A minibinder for a Roseobacteraceae histidine kinase

Target, a histidine kinase from Roseobacteraceae, possibly a single domain of it: MTKVLICEDEALVALDLQMILEDAGFDVVGSYPSVSKAMSALALMKPDLAVLDVRLADGEVFPVADQLKEMGVGIIFHSGHLVKGDITNTFPDAECCMKPVAPGTLIGALKRLQTLDPALPG

Starting binder, 92 residues: SLMRMLIQMLKELLKSQDDFTPEEKEEIEKLLEYYYKKYGVKNFKDLRDPIKEFLEKFFKGQFSEEFIDDVTNRMIRHIERLEKEEEEEEEQ

Computed backbone of the complex, before any changes:
Amino acid sequence: MTKVLICEDEALVALDLQMILEDAGFDVVGSYPSVSKAMSALALMKPDLAVLDVRLADGEVFPVADQLKEMGVGIIFHSGHLVKGDITNTFPDAECCMKPVAPGTLIGALKRLQTLDPALPG
Amino acid sequence: SLMRMLIQMLKELLKSQDDFTPEEKEEIEKLLEYYYKKYGVKNFKDLRDPIKEFLEKFFKGQFSEEFIDDVTNRMIRHIERLEKEEEEEEEQ
């Protein structure tokens, strides 16, 4: 089962994302409201994919995204604002979704990321 | 039971909230117990009003009504799936 990490500091949004992913057959391995908690988790495990809010409780998510990119993890940015060209230039393979995201849009983005990396399980 | 799964899910949501004092969390838990007894849920459709009322009160003004409706419907479907999985495990 494909492992997904969530970074989201609003608990209702995080719960909603988790329900969307679990109902679609993904394994949510963790949901973290902060950069510091997410980075601590990544020191101990590697997800297959990640859904990242751009703003978290303790800052923007980009240190987490950099680490995930180095690990070869597929990234979806989930933002309440338009994600602009500096993110697209730094993370050219990442998907971007606007908040609130339709479940089909989120699942479609995850499946596209799985297709780009044939080494991913699932 | 359906309502027990709902109450557990909502309690876990409350536990993750840093914006509420312990007194506020206790009042919300009493409200959940009130809804549990008041509605007497027998099937998944009966969960909608308790969930929507709770989310509207708890997250007043933070989210659109459309988002609250979507989350409400998703919680119902999610609880239904979890209960079906439990039944399948028991039947072997």

The site centred on a target helix running from A11 to D23. Its nonpolar side chains, A11, L12, V13, L15, M19 and I20, lay among the acidic groups of D16, E22 and D23, with E10 in the loop just before it. The starting binder laid its fourth helix along this surface, presenting F67, V71, R74, M75, H78 and R81. Binder L13, F59 and F63 gathered around target L12.

All structures and binding outcomes here were computed, and none was checked by experiment. Each round applied one or more swaps to the incumbent, the best binder up to that point.

1. The swap L13→M, in the binder's first helix, left predicted binding about the same. Methionine lay against target A11, L12 and L15, as leucine had, suggesting that either nonpolar chain could cover this patch. A salt bridge also appeared between binder D18 and target K37, without evident net benefit. The starting design remained the incumbent.

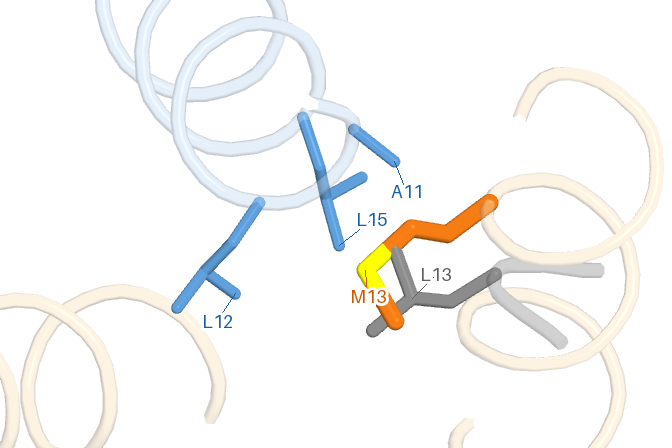
L13→M beside target A11, L12 and L15, with the old side chain in gray, the new one in orange and target residues in blue. Only one of the repeated predictions is pictured each time, with dashes for its possible hydrogen bonds; a bond that most other predictions lack is treated as absent in the text.

2. With F63→M, in the loop before the binder's fourth helix, the modelled interaction was essentially unchanged. The phenyl ring had rested on target L12 and V13, whereas methionine reached E10 and V13. The exchange of neighbours appeared to be an even trade, and the swap was not kept.

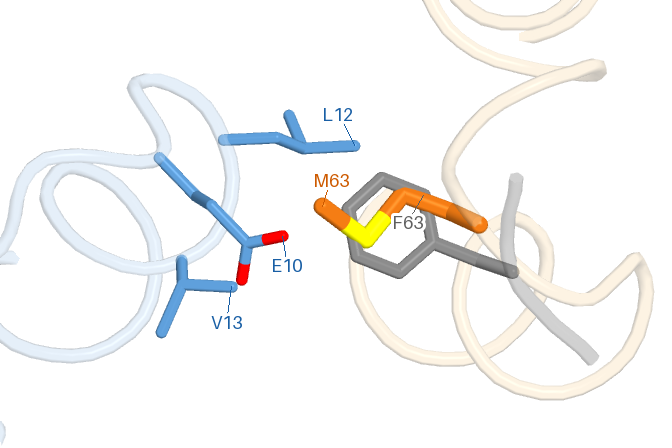
F63→M with target E10, L12 and V13.

3. H78→L, in the fourth helix, was predicted to weaken binding greatly. Histidine had sat against target M19, E22 and D23 and hydrogen-bonded to both acids. The variant could not be placed reliably on the target, plausibly because leucine offered those carboxylates no polar partner. H78 stayed.

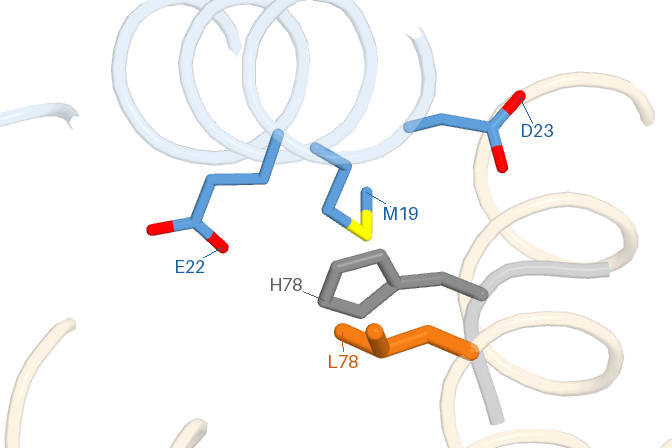
H78→L near target M19, E22 and D23.

4. Predicted binding was also far weaker after V71→L, further back along that helix. Valine had fitted against target L12 and D16, and with leucine no dependable binding arrangement emerged. Since both residues are nonpolar, the likely cause was shape: the longer chain may have crowded a close approach between the helices. The swap was dropped.

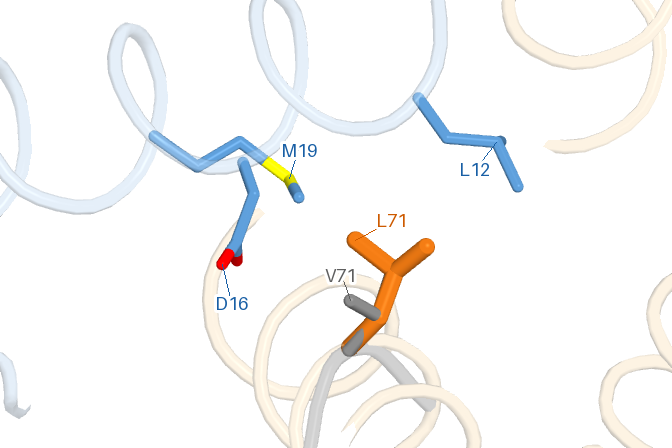
V71→L among target L12, D16 and M19.

5. The swap F67→A made the modelled interaction much weaker. From the binder's fourth helix, the ring had spanned target L12 and P100. A methyl group probably could not fill that space, and the binder's position became uncertain. The incumbent kept its phenylalanine.

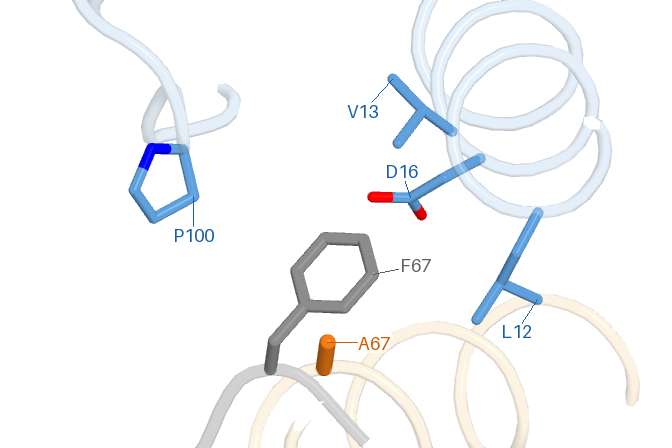
F67→A with target L12, V13, D16 and P100.

6. H78→I was predicted to weaken binding severely and was discarded. No convincing complex replaced the one in which histidine met target M19, E22 and D23. Isoleucine and leucine differ in branching yet fared alike, which pointed to the missing hydrogen bonds to the acids as their shared problem.

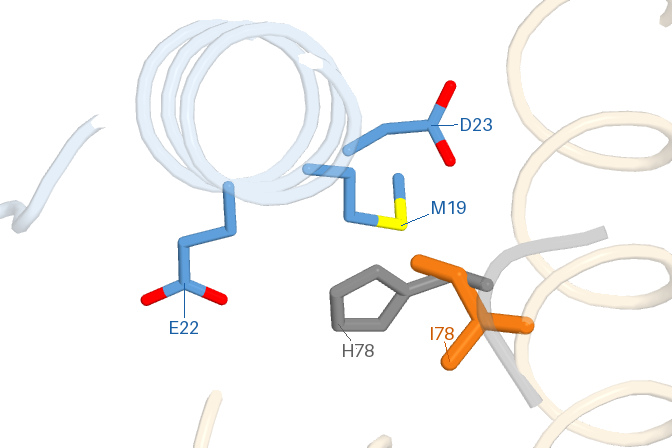
H78→I beside target M19, E22 and D23.

7. This round paired F63→H with R74→P, and predicted binding was far weaker. Binder F63 had covered target L12 and V13, while R74 had lain along target D16, M19 and I20, forming a salt bridge with D16. The variant had no well-defined placement. Proline removed the charge and may have distorted the fourth helix, but histidine also made a nonpolar contact more polar, so the loss could not be assigned to either. Neither was retained.

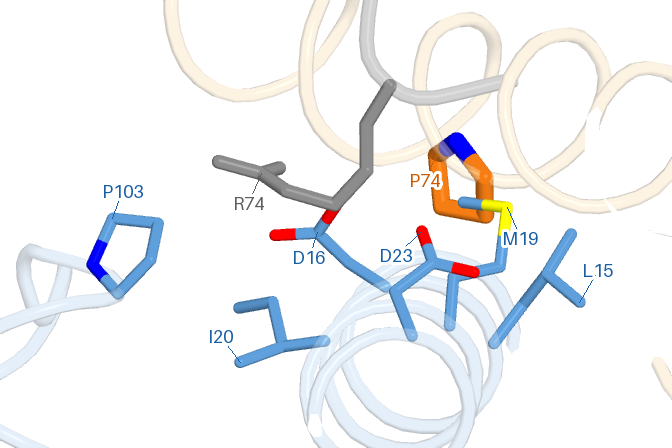
R74→P, with the variant laid onto the incumbent's pose, near target L15, D16, M19, I20, D23 and P103.

8. E33→Q, in the binder's second helix, made no appreciable difference to predicted binding. Neither residue touched the target consistently, so the charge removed probably mattered little to recognition. Elsewhere, binder R81 lost its packing against target D23 at no clear cost. The incumbent stood.

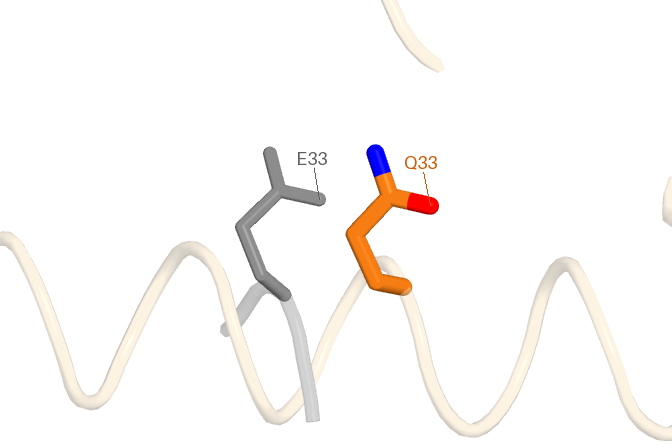
E33→Q, with no target residue close enough to be drawn.

9. When L13→V was combined with R74→F, the modelled interaction got much weaker. No trustworthy pose remained to inspect. Valine may have been too short to cover target A11, L12 and L15, and phenylalanine, though suited in principle to target M19 and I20, could not replace the salt bridge to D16. Either swap might have been responsible, and both were set aside.

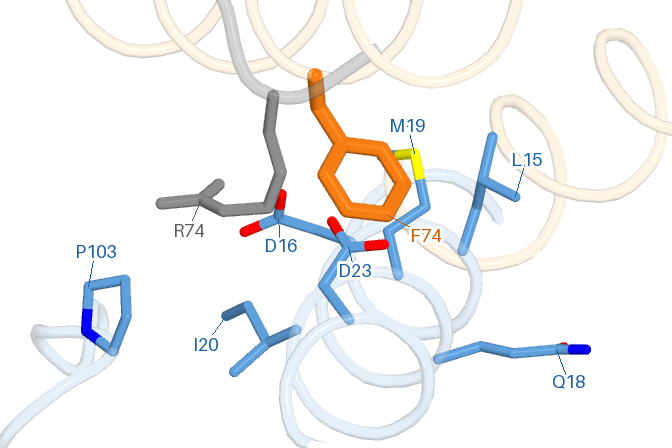
R74→F, superimposed on the incumbent's pose, with target L15, D16, Q18, M19, I20, D23 and P103.

10. R74→K and R81→F together were predicted to weaken binding sharply. These binder arginines had formed salt bridges with target D16 and D23, respectively, and without them the docking was unresolved. Lysine kept the charge but lacked arginine's reach and broad hydrogen-bonding group, while phenylalanine brought a nonpolar ring to an acidic spot. The round could not show whether lysine alone would have served. Both arginines stayed.

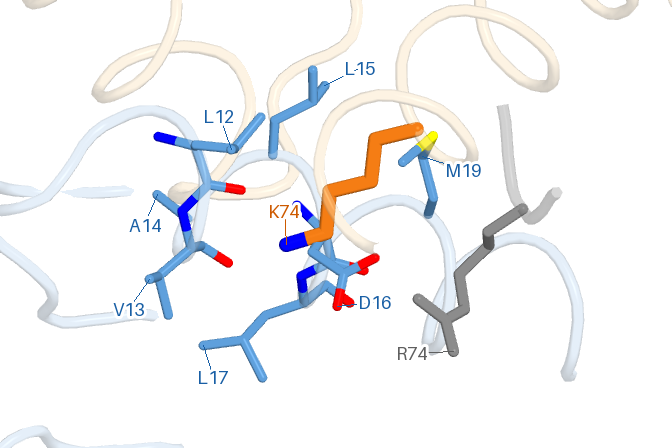
R74→K, overlaid on the incumbent's pose, along target L12 to L17 and M19.

11. Predicted binding was far weaker with Q17→E and R74→Q. Binder Q17, in the loop after the first helix, had only grazed target A11, and the variant found no settled position. Glutamine at 74 could not form the salt bridge to target D16, and both swaps made the binder more negative, which may have been unfavorable facing an acidic surface. The pair was rejected.

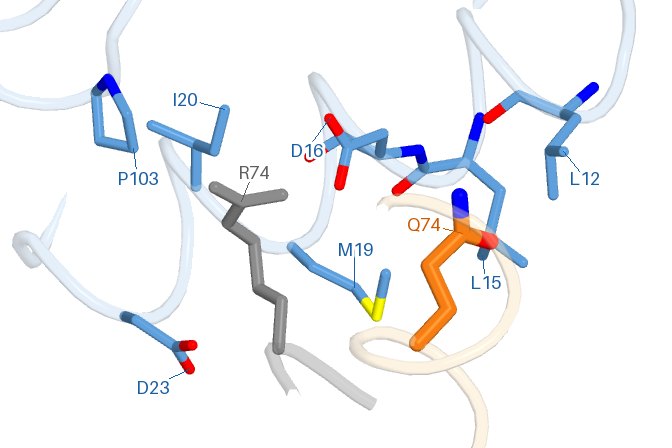
R74→Q, placed on the incumbent's pose, beside target L12, L15, D16, M19, I20, D23 and P103.

12. With F67→M, the modelled interaction got weaker. Methionine still touched target L12 but no longer reached P100, and binder L13 lost its own contact with target L12. The penalty was smaller than for alanine, consistent with a flexible nonpolar chain replacing part of the ring's bulk. F67 was kept.

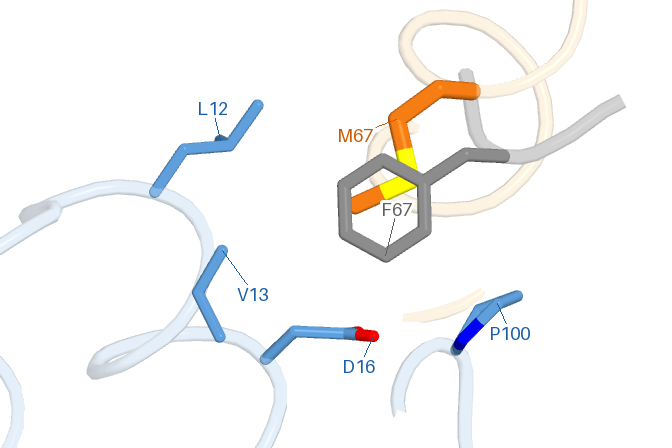
F67→M near target L12, V13, D16 and P100.

13. F63→R with R81→G was predicted to weaken binding by a wide margin. The variant's location on the target was uncertain. Arginine put a charge where the ring had met target L12 and V13, while glycine removed the salt bridge to target D23 and may have loosened the binder's helix. Their separate effects were unknown, and the starting design remained the incumbent.

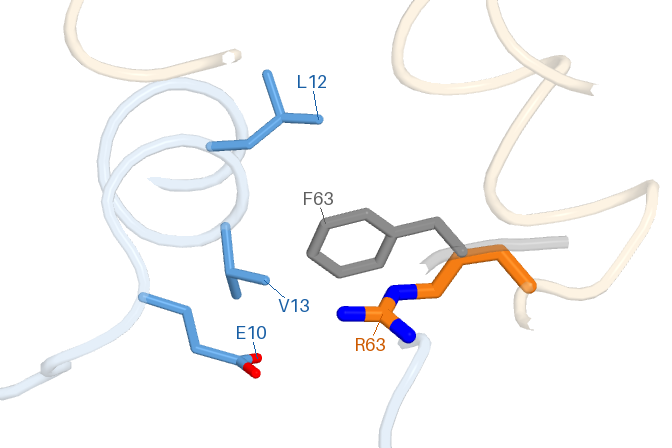
F63→R, laid onto the incumbent's pose, with target E10, L12 and V13.

14. The swaps F67→L and R74→Q left predicted binding much weaker. No reliable complex was obtained. Reduced bulk between target L12 and P100 and the lost charge opposite target D16 were both plausible causes, and neither swap was kept. The R74 replacements had all fared badly, though always in company with another swap.

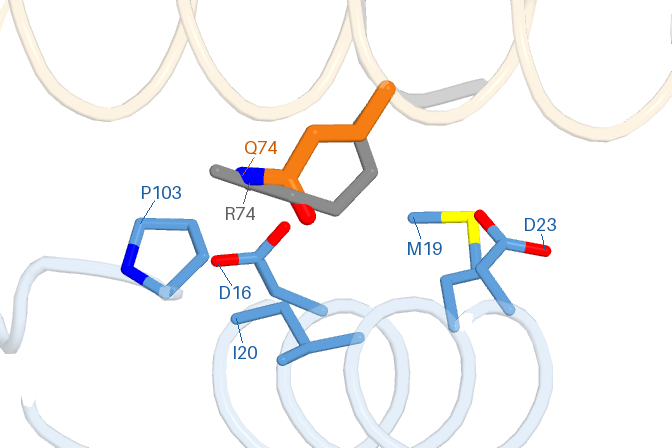
R74→Q, set on the incumbent's pose, among target D16, M19, I20, D23 and P103.

15. S16→V and D19→N, at the end of the binder's first helix and in the following loop, were predicted to strengthen binding. Serine had only brushed target A11, and aspartate had made no steady contact. In a shifted pose, V16 rested on target V29 and formed a backbone-to-backbone hydrogen bond with target S31. N19 hydrogen-bonded to the backbone of target E8 and touched A11 and P33. Binder L13 left target A11 and L12 for Q18 and M19, gaining a backbone hydrogen bond to Q18, while binder F63 lost target V13. The gain probably came from extending the interface onto the target's loops, perhaps helped by removing a negative charge near target E8. Neither swap could be credited alone, and both passed into the new incumbent.

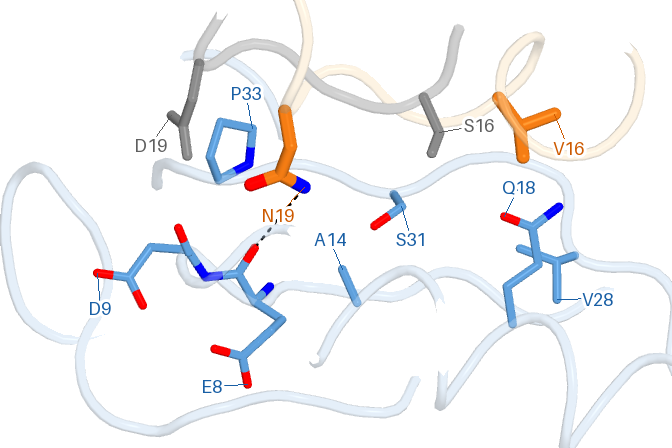
S16→V and D19→N, with the old binder laid onto the new pose, near target E8, D9, A14, Q18, V28, S31 and P33.

16. After V16→M, predicted binding was weaker than the new incumbent's. The pose moved again, and methionine lay on target A11 and A14, giving up the V29 contact and the S31 hydrogen bond. Binder L13 returned to target A11 and lost Q18 and M19. New contacts from binder M9 to target L15 and M19 did not make up the difference. The longer side chain apparently did not suit the seat valine had occupied, so V16 stayed.

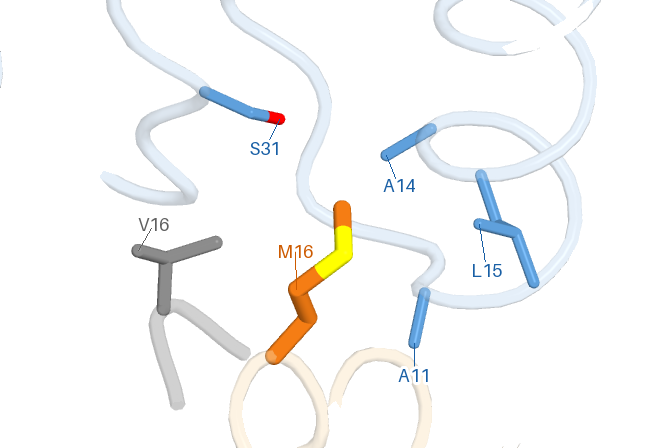
V16→M, with the old binder overlaid on the new pose, beside target A11, A14, L15 and S31.

17. The loop swaps F20→Y and F63→M made the modelled interaction far weaker. Binder F20 had touched target A11, but tyrosine held no steady contact, and M63 traded target L12 for E10 and V13. As the pose shifted, binder L13 slipped from target Q18 and M19 back to A11 and L12, and binder V16 met A11. The neutral result for F63→M in round 2 cast suspicion on the tyrosine, but that test had used a different incumbent and pose, so the cause stayed open. Both swaps were dropped.

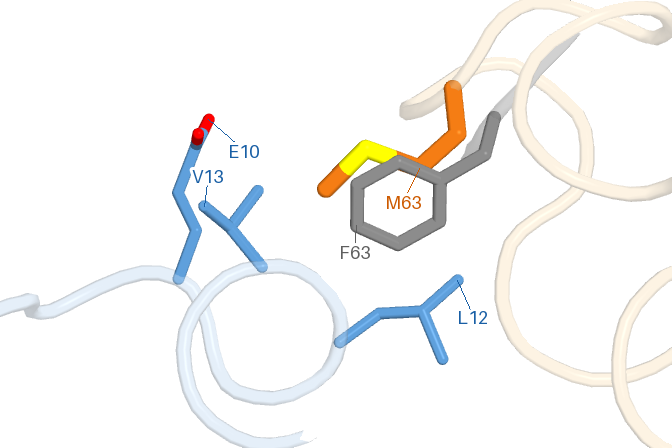
F63→M alongside target E10, L12 and V13.

18. With F63→Y alone, predicted binding was stronger. Tyrosine preserved the ring's contact with target L12 and added hydrogen bonds to target E10 and the backbone of L12. A ring bearing a hydroxyl seemed well matched to this border between nonpolar and acidic surface. Y63 joined V16 and N19 in the incumbent.

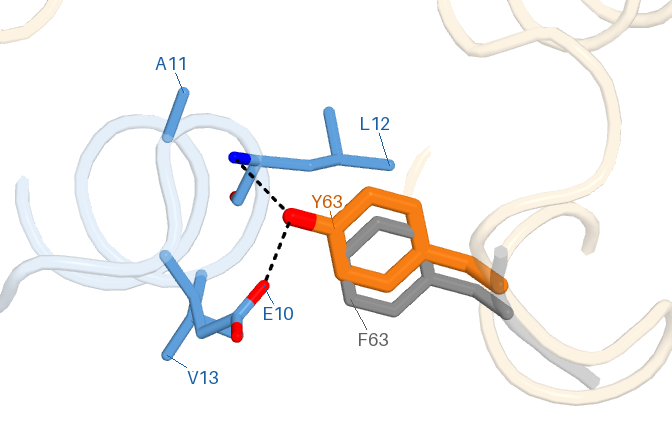
F63→Y with target E10, A11, L12 and V13.

19. V16→A was predicted to weaken binding. Alanine kept the backbone hydrogen bond with target S31 but lost the contact with V29. Further away, binder Y63 lost its bond to the backbone of target L12, and binder F67 parted from target D16. Taken with the methionine result, this suggested that position 16 needed enough bulk to reach V29 while remaining compact. Valine was retained.

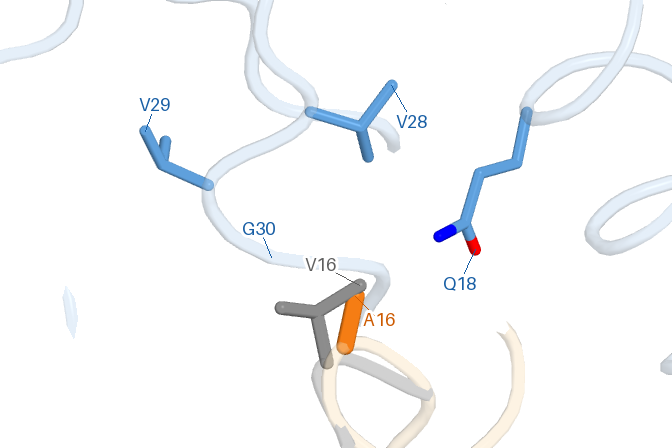
V16→A near target Q18, V28, V29 and G30.

The best design was the incumbent from round 18, carrying S16→V, D19→N and F63→Y. Its predicted binding was far stronger than the starting design's, and its interface was modelled with confidence.

Final binder: SLMRMLIQMLKELLKVQDNFTPEEKEEIEKLLEYYYKKYGVKNFKDLRDPIKEFLEKFFKGQYSEEFIDDVTNRMIRHIERLEKEEEEEEEQ

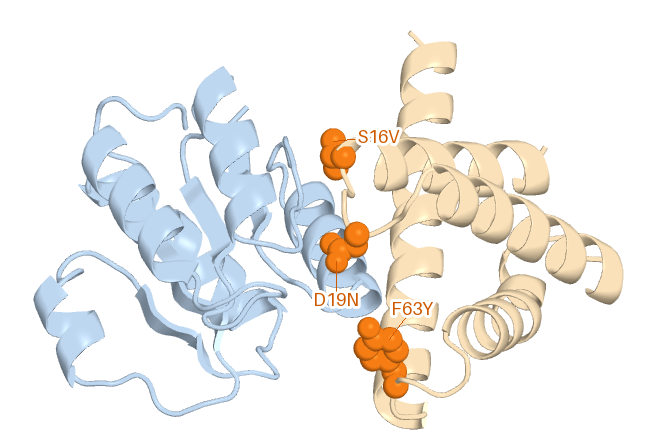
The whole final complex, with the target in pale blue, the binder in pale orange and the changed side chains V16, N19 and Y63 as orange spheres.

Along the target helix, the predictions favored nonpolar packing combined with polar partners for the acids. Binder F59, Y63, F67 and V71 surrounded target L12, with tyrosine preferred at 63, a full phenyl ring at 67 and compact valine at 71. Binder L13 covered target L15 and, with M75, met target M19. Binder H78 hydrogen-bonded to target E22 and D23, while R74 and R81 formed salt bridges with target D16 and D23, although neither arginine was tested alone.

The predictions also favored reaching the target's neighbouring loops, with valine at binder position 16 against target V29 and S31, accompanied by a neutral amide at 19 beside the backbone of target E8. In that pose, binder Q17 hydrogen-bonded to target A14, Q18 and S31, binder D18 paired with target K37, and binder F20 touched target A11. The changes to avoid, by these predictions, were aliphatic residues at 78, extra length at 71, loss of the ring at 67, and a much shorter or longer side chain at 16. Less certainly, they also included giving up either arginine opposite the target's acids.